Mutational analysis of a nanobody against a GYD domain-containing protein

The target was a GYD domain-containing protein from an Anaerolineae bacterium.

Target sequence: MTRYFVQGTYTAEGVKRLIKDGGSGRQESASQLFAAAGGSLECLYFSSVGPSYYIIIDMPDKESAMAIAATGVVNGTITVDQVVELLTPVEMDEAIKKTPLYHSLEK

Starting nanobody, numbered sequentially like the target: QVQLQESGGGLVQAGGSLRLSCTYSGQTSSILLLGWFRQAPGKERETVATIGTSIPLIQYADAVKGRFTISRDNAKDTVYLEMNSLKPEDTAVYYCASVNLNRGNTFHVNWGQGTQVTVSS

The two are predicted to dock like this:
Amino acid sequence: MTRYFVQGTYTAEGVKRLIKDGGSGRQESASQLFAAAGGSLECLYFSSVGPSYYIIIDMPDKESAMAIAATGVVNGTITVDQVVELLTPVEMDEAIKKTPLYHSLEK
Amino acid sequence: QVQLQESGGGLVQAGGSLRLSCTYSGQTSSILLLGWFRQAPGKERETVATIGTSIPLIQYADAVKGRFTISRDNAKDTVYLEMNSLKPEDTAVYYCASVNLNRGNTFHVNWGQGTQVTVSS
């Protein structure tokens, strides 16, 4: 399981759907969708000043995370603007132990 | 990128069945999602069904649940839409599409040319 931060934007059609469902309704439906793909929605926030959304999700792999996003993209409701793989502080401690052996060779 | 070609459309009586096929080729290893979409005259294109390639994610529009089934045959690079209990309101041009993941975590959607389905009352 890997944690991802995703930031994106609702399209005009996406905003219409969001108004209809509500923010809490969107959270519930998104939680069910990520759970169906073998992951979970950790949190969902909306921008107070624009149509941006921000989520943290826990997914089996990056392809699974992107497959969920692809559904919204193809339905014309969202864009995906940024995807960042995250580490917890403990995971960062483990990554530090591996740094000279690992990171520069994976590019 | 990905090329998609639909087949299997036609004229059918209400209550009838059709199976649409879509073959895809090109950079197929980067496909995340395949789907069927439709556009009736004077309406916007709408999602009918989608299927994930790596994860067991299948979704249907409410209007087609229980009547339509999406499936894939990986050996033939083909996605199907089995349409049963067809209604006149299912009349549309049906499009196949793929969503591919590009470098930089961006999406690219590839569309087929479409196949006409006409359901007479």

All structures and binding effects described here were computed, and would need confirmation by experiment.

The mutations L33F/T50S/S54P/V99A were expected to weaken the complex greatly relative to the starting design, the first baseline. Binder L33 in CDR1 had rested on target A70 and T71, and V99 in CDR3 on A70 and V74, while the other two sites only grazed the target. The mutant could not be placed reliably, but enlarging one side chain and shrinking another may have spoiled the fit around target A70.

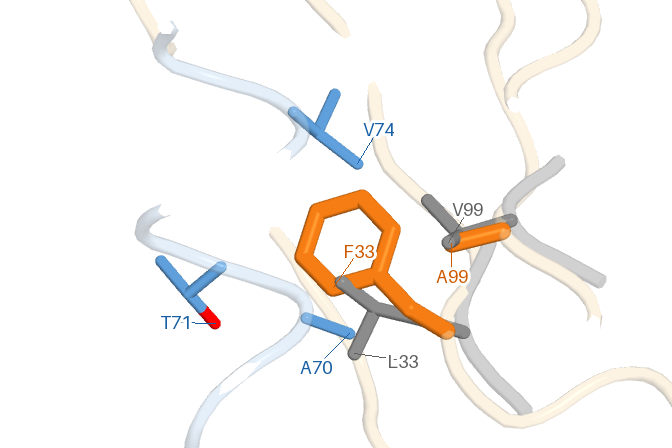
L33F and V99A beside target A70, T71 and V74, with old side chains in gray, new ones in orange and target residues in blue. Each close-up shows one of several predicted models, with close polar atoms joined by dashes; some don't hold up in repeat predictions, and the text doesn't count them.

The L32I/L57I/L101Y/F107Y mutant was predicted to bind less strongly than the baseline. Binder L32, L101 and F107 had converged on target M66, with F107 also covering A69, A70, V73 and V80, while L57 met I68. No dependable binding geometry emerged. The tyrosine hydroxyls may have been poorly suited to this largely nonpolar patch.

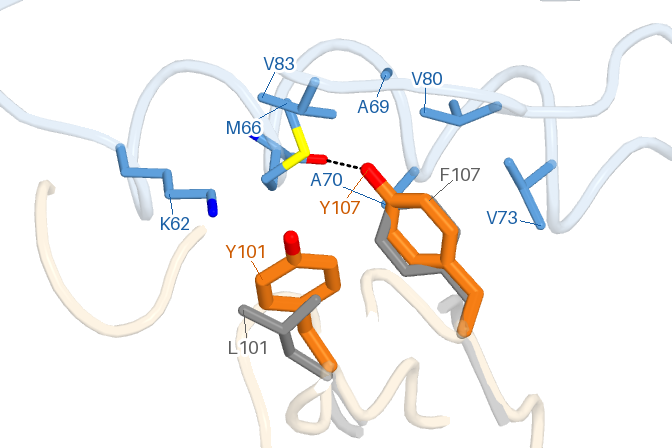
F107Y and L101Y with target M66, A69, A70, V73 and V80.

For V99M/F107W, the predicted outcome was a loss of affinity. Binder W107 kept the phenylalanine's partners, and M99 reached target V73 in addition to A70 and V74. The contacts did not account for the loss, although two larger side chains may have crowded the same stretch of helix.

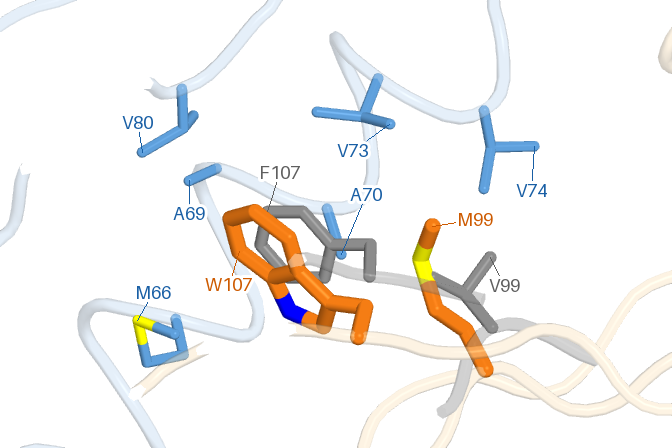
F107W and V99M with target M66, A70, V73 and V74.

L33D/I55E/L101R/F107Y was computed to be strongly destabilizing for binding, and left the nanobody's position uncertain. Charges replaced binder L33 over target A70 and T71, I55 in CDR2 over S64 and A67, and L101 over M66. Burying charge against such uncharged surfaces was probably costly.

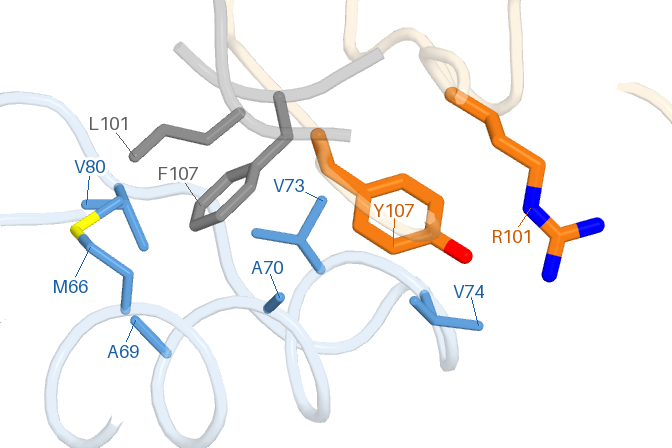
F107Y and L101R with target M66, A69, A70 and V73.

In the T50A/L101V mutant, predicted recognition of the target was poorer than in the baseline. Binder T50 had only brushed target V74, whereas L101 lay against M66. The shorter valine may have reached the methionine less well, but no reliable structure was available to check this.

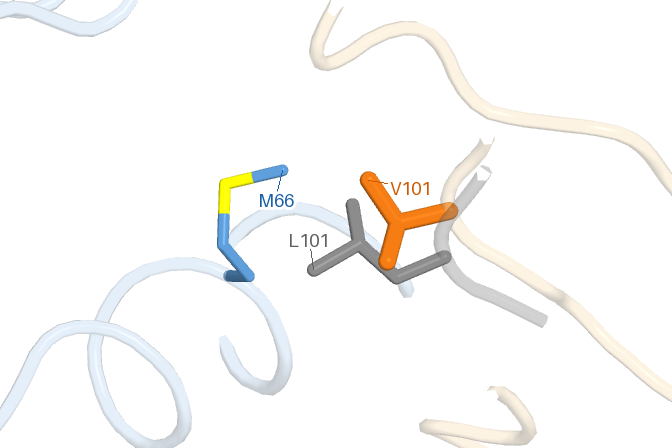
L101V beside target M66.

L32P/L57I was modelled as a looser binder than the baseline, with no well-defined orientation. The two binder leucines had touched target M66 and A67, and target I68, respectively. Proline restricts the backbone and may have reshaped CDR1, though the isoleucine could also have contributed.

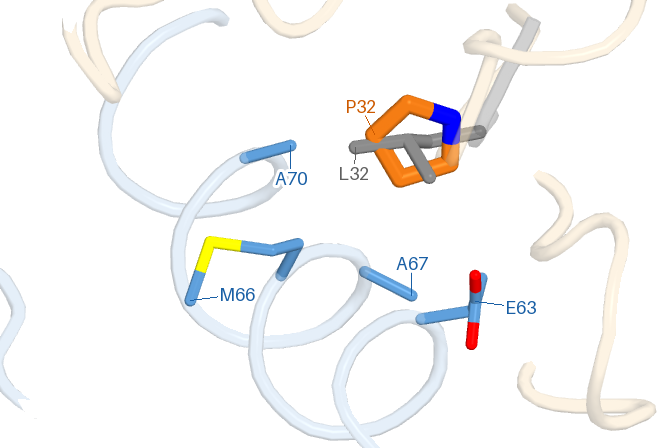
L32P with target E63, M66, A67 and A70.

I55W/L101F was expected to weaken the complex substantially. Aromatic rings replaced the binder's aliphatic contacts with target S64 and A67 and with M66, and no convincing arrangement was found. Both new residues were hydrophobic, suggesting a problem of size or shape.

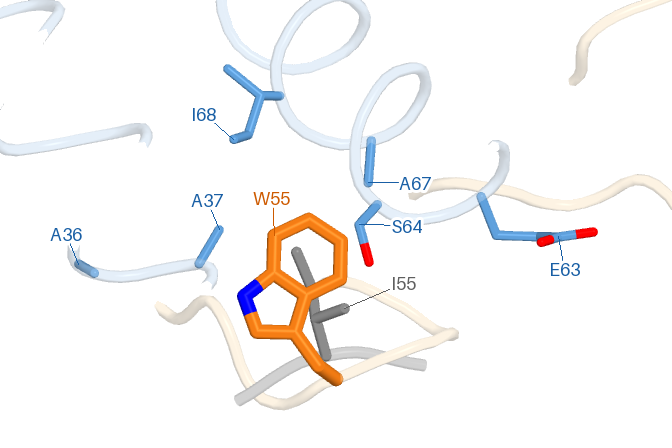
I55W with target S64, A67 and I68.

The G52T/F107L mutant was predicted to bind more strongly than the baseline, and replaced it. In CDR2, binder T52 lightly touched target A67 and T71, where glycine had made no stable contact. L107 retained target M66, A69, A70 and V73 but lost V80. Binder L33 gained target V74, I55 gained I68, and binder L57 moved from I68 to the target's own L33. The interface may have settled into a better fit, though neither mutation could be credited alone.

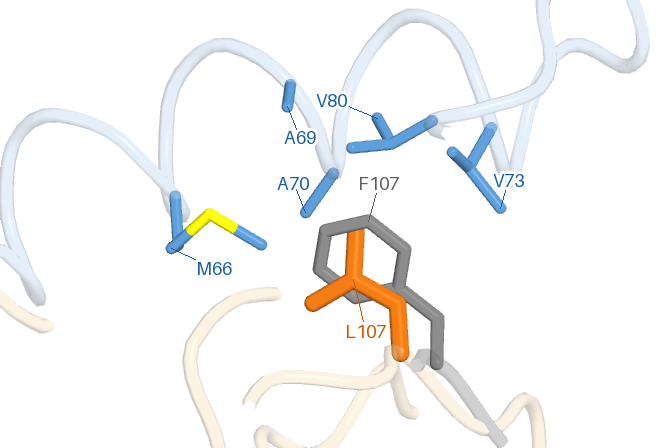
F107L with target M66, A69, A70, V73 and V80.

For L32P/L33H, a large loss of affinity was predicted. These CDR1 leucines had together covered target M66, A67, A70, T71 and V74, and the mutant could not be positioned with confidence. A backbone constraint and a polar ring were probably poor substitutes along this helix face.

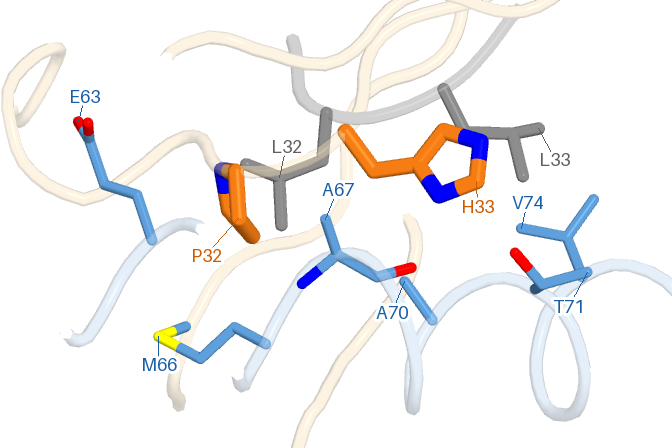
L33H and L32P with target M66, A67, A70, T71 and V74.

S54K/I55V was computed to stabilize binding and was carried forward. Binder K54 lay against target E63, which serine had only skimmed. V55 kept target A37, exchanging A67 and I68 for S64. Lysine plausibly suited its acidic neighbour, although no salt bridge was seen and the valine's share was unknown.

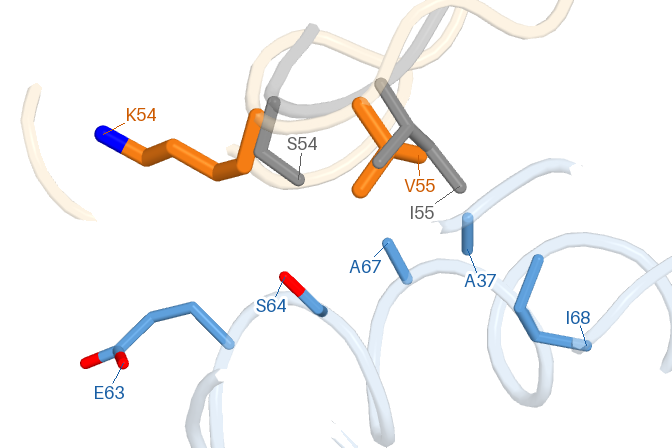
I55V and S54K with target A37, E63, S64, A67 and I68.

In L32G/L33A, predicted recognition was much poorer than in the baseline, and no trustworthy complex was obtained. The truncations stripped away the binder side chains spanning the target helix from E63 to V74, presumably sacrificing much buried nonpolar surface.

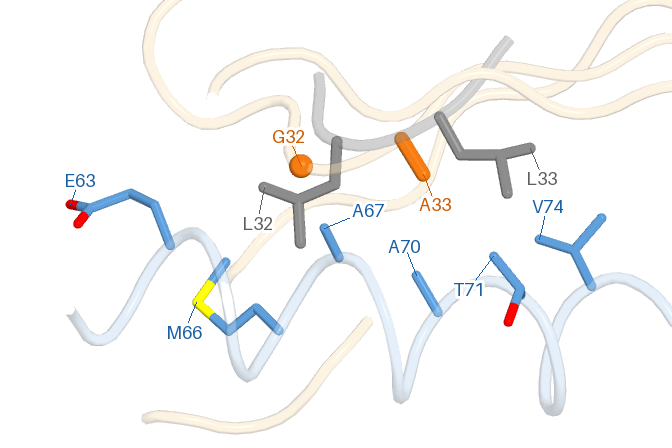
L33A and L32G with target E63, M66, A67, A70 and V74.

T52I/N102S was modelled as on par with the baseline and was not adopted. Binder I52 met target A67 as threonine now did, position 102 still had no lasting contact, and binder L57 lost target L33. The threonine hydroxyl therefore appeared dispensable.

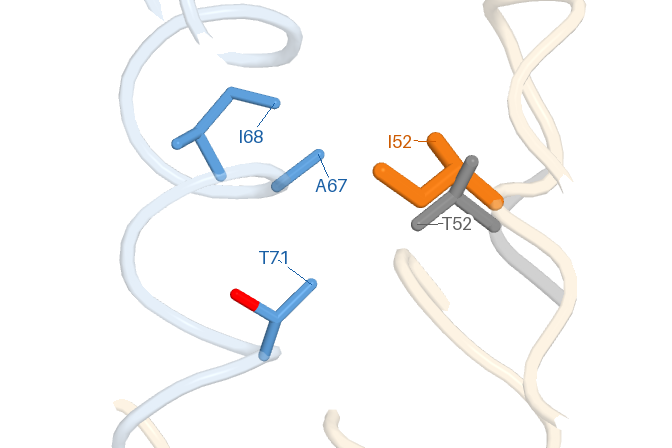
T52I with target A67, I68 and T71.

V99I/N105D was expected to weaken the complex greatly. Binder I99 kept target A70 and V74. In CDR3, D105 converted the asparagine's hydrogen bond with target K62 into a salt bridge but lost V83. These modest changes did not readily explain so large an effect.

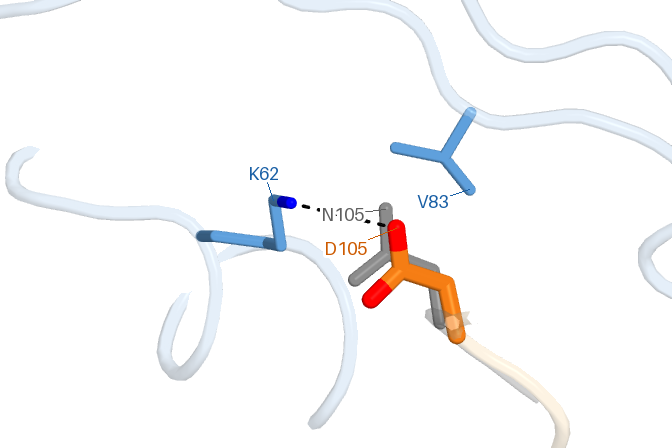
N105D with target K62 and V83.

The R103P/N105D/T106K/H108V mutant was predicted to bind more strongly and became the baseline. Binder D105 again paired its charge with target K62, this time keeping V83, while L107 lost A70. The other three mutated CDR3 residues had no persistent target contact before or after, and may have acted through loop shape. Aspartate was thus compatible with a predicted gain, casting suspicion on V99I in the preceding mutant without isolating it.

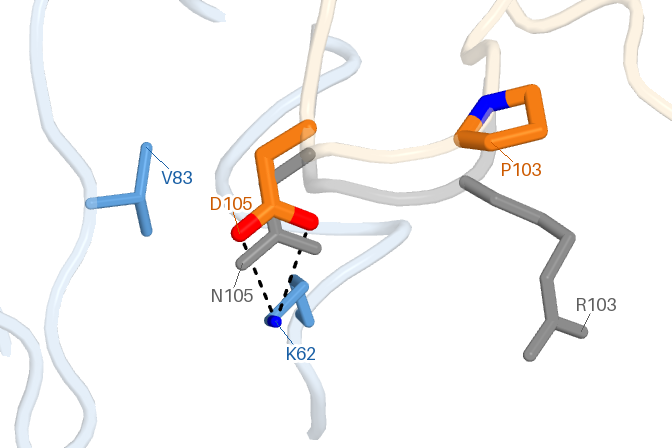
N105D and R103P with target K62 and V83.

For L101F/D105P, the prediction was a large loss of affinity. Binder F101 kept target M66 and added K62, but P105 gave up the K62 salt bridge and lay along the target's D81, Q82 and V83. The new contacts apparently did not make up for the lost charge pair or a changed loop shape.

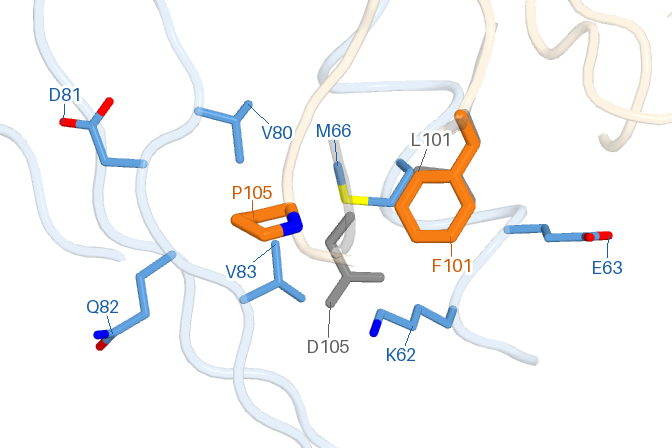
D105P and L101F with target K62, M66, D81, Q82 and V83.

K54M/L107R was computed to be strongly destabilizing, and its binding mode was unresolved. It removed the binder's positive charge beside target E63 and introduced one where leucine had nestled among M66, A69, V73 and V80. That hydrophobic site offered arginine no obvious partner.

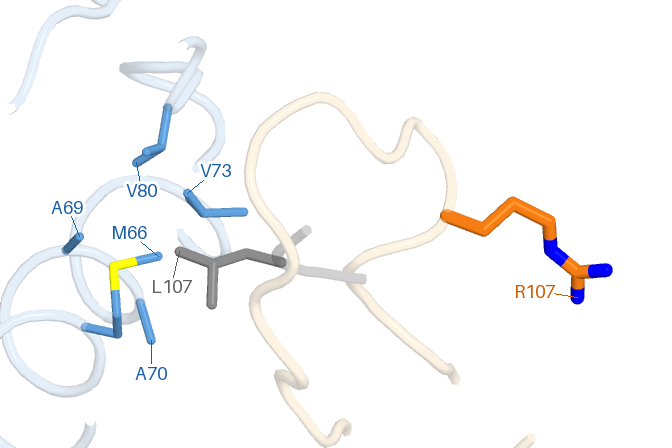
L107R, laid onto the earlier design's pose, with target M66, A69, V73 and V80.

In L33Y/V109H, predicted recognition was far poorer than in the baseline. Binder Y33 retained target A70, T71 and V74, and H109 retained V74. Binder W111 also reached V74, while L57 lost target L33. With the contacts so similar, the cause was unclear, but bulkier, more polar rings may have fitted badly around target V74.

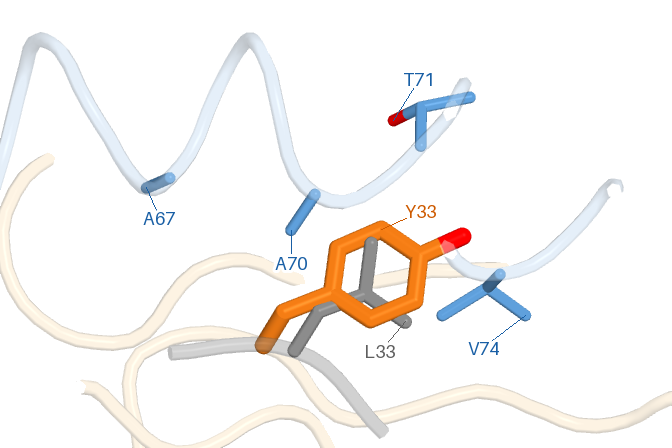
L33Y with target A67, A70, T71 and V74.

K54R/V99F/L101I/L107V was modelled as a much looser binder than the baseline. Binder R54 and I101 kept target E63 and M66, respectively. However, F99 lost target A70, V107 only grazed M66 and A70, and D105 lost V83. Valine was probably too short for the leucine's site, and phenylalanine may have held CDR3 away from the helix.

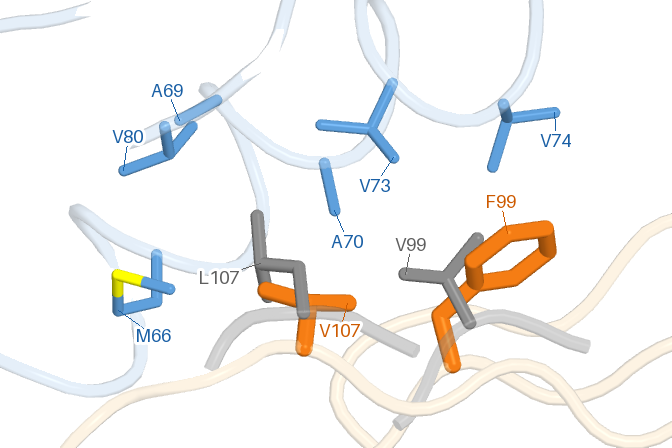
L107V and V99F with target M66, A69, A70, V73, V74 and V80.

The best design overall carried G52T/S54K/I55V/R103P/N105D/T106K/F107L/H108V. It had a confidently modelled interface and was predicted to bind far better than the starting nanobody.

Its sequence was: QVQLQESGGGLVQAGGSLRLSCTYSGQTSSILLLGWFRQAPGKERETVATITTKVPLIQYADAVKGRFTISRDNAKDTVYLEMNSLKPEDTAVYYCASVNLNPGDKLVVNWGQGTQVTVSS

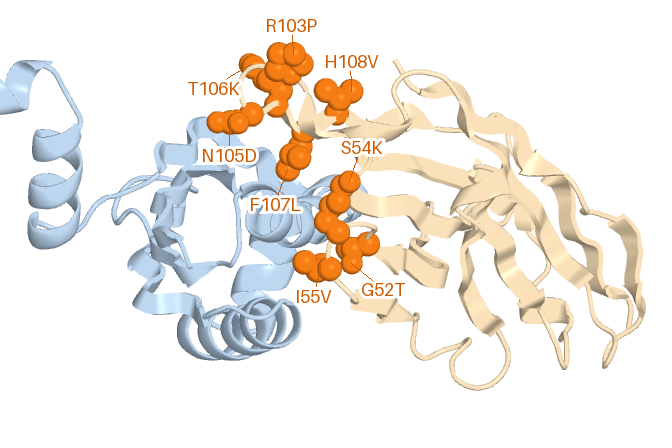
The whole final complex, with the target in pale blue, the binder in pale orange and side chains differing from the start as orange spheres.

Taken together, the predictions favored moderately sized aliphatic side chains along the target helix from M66 to V74. These were binder L32 and L101 on M66, L33 and V99 on A70 and V74, V109 on V74, and L107 among M66, A69, V73 and V80. In CDR2, they favored threonine or isoleucine at 52 and V55 against target A37 and S64. Charge suited the edge, with binder K54 beside target E63 and D105 paired with K62. Binder framework residues F37 on target V74 and T47, hydrogen-bonded to N75, went untested, as did the possibly repulsive approach of binder E44 to target E13.

The predictions disfavored charges on the nonpolar face, larger rings at binder positions 33, 55, 99, 101 and 107, truncation of the CDR1 leucines, and proline at 32 or 105. Because every mutant combined several changes, these preferences remained inferences, but they pointed to a closely fitted aliphatic core bordered by complementary charges.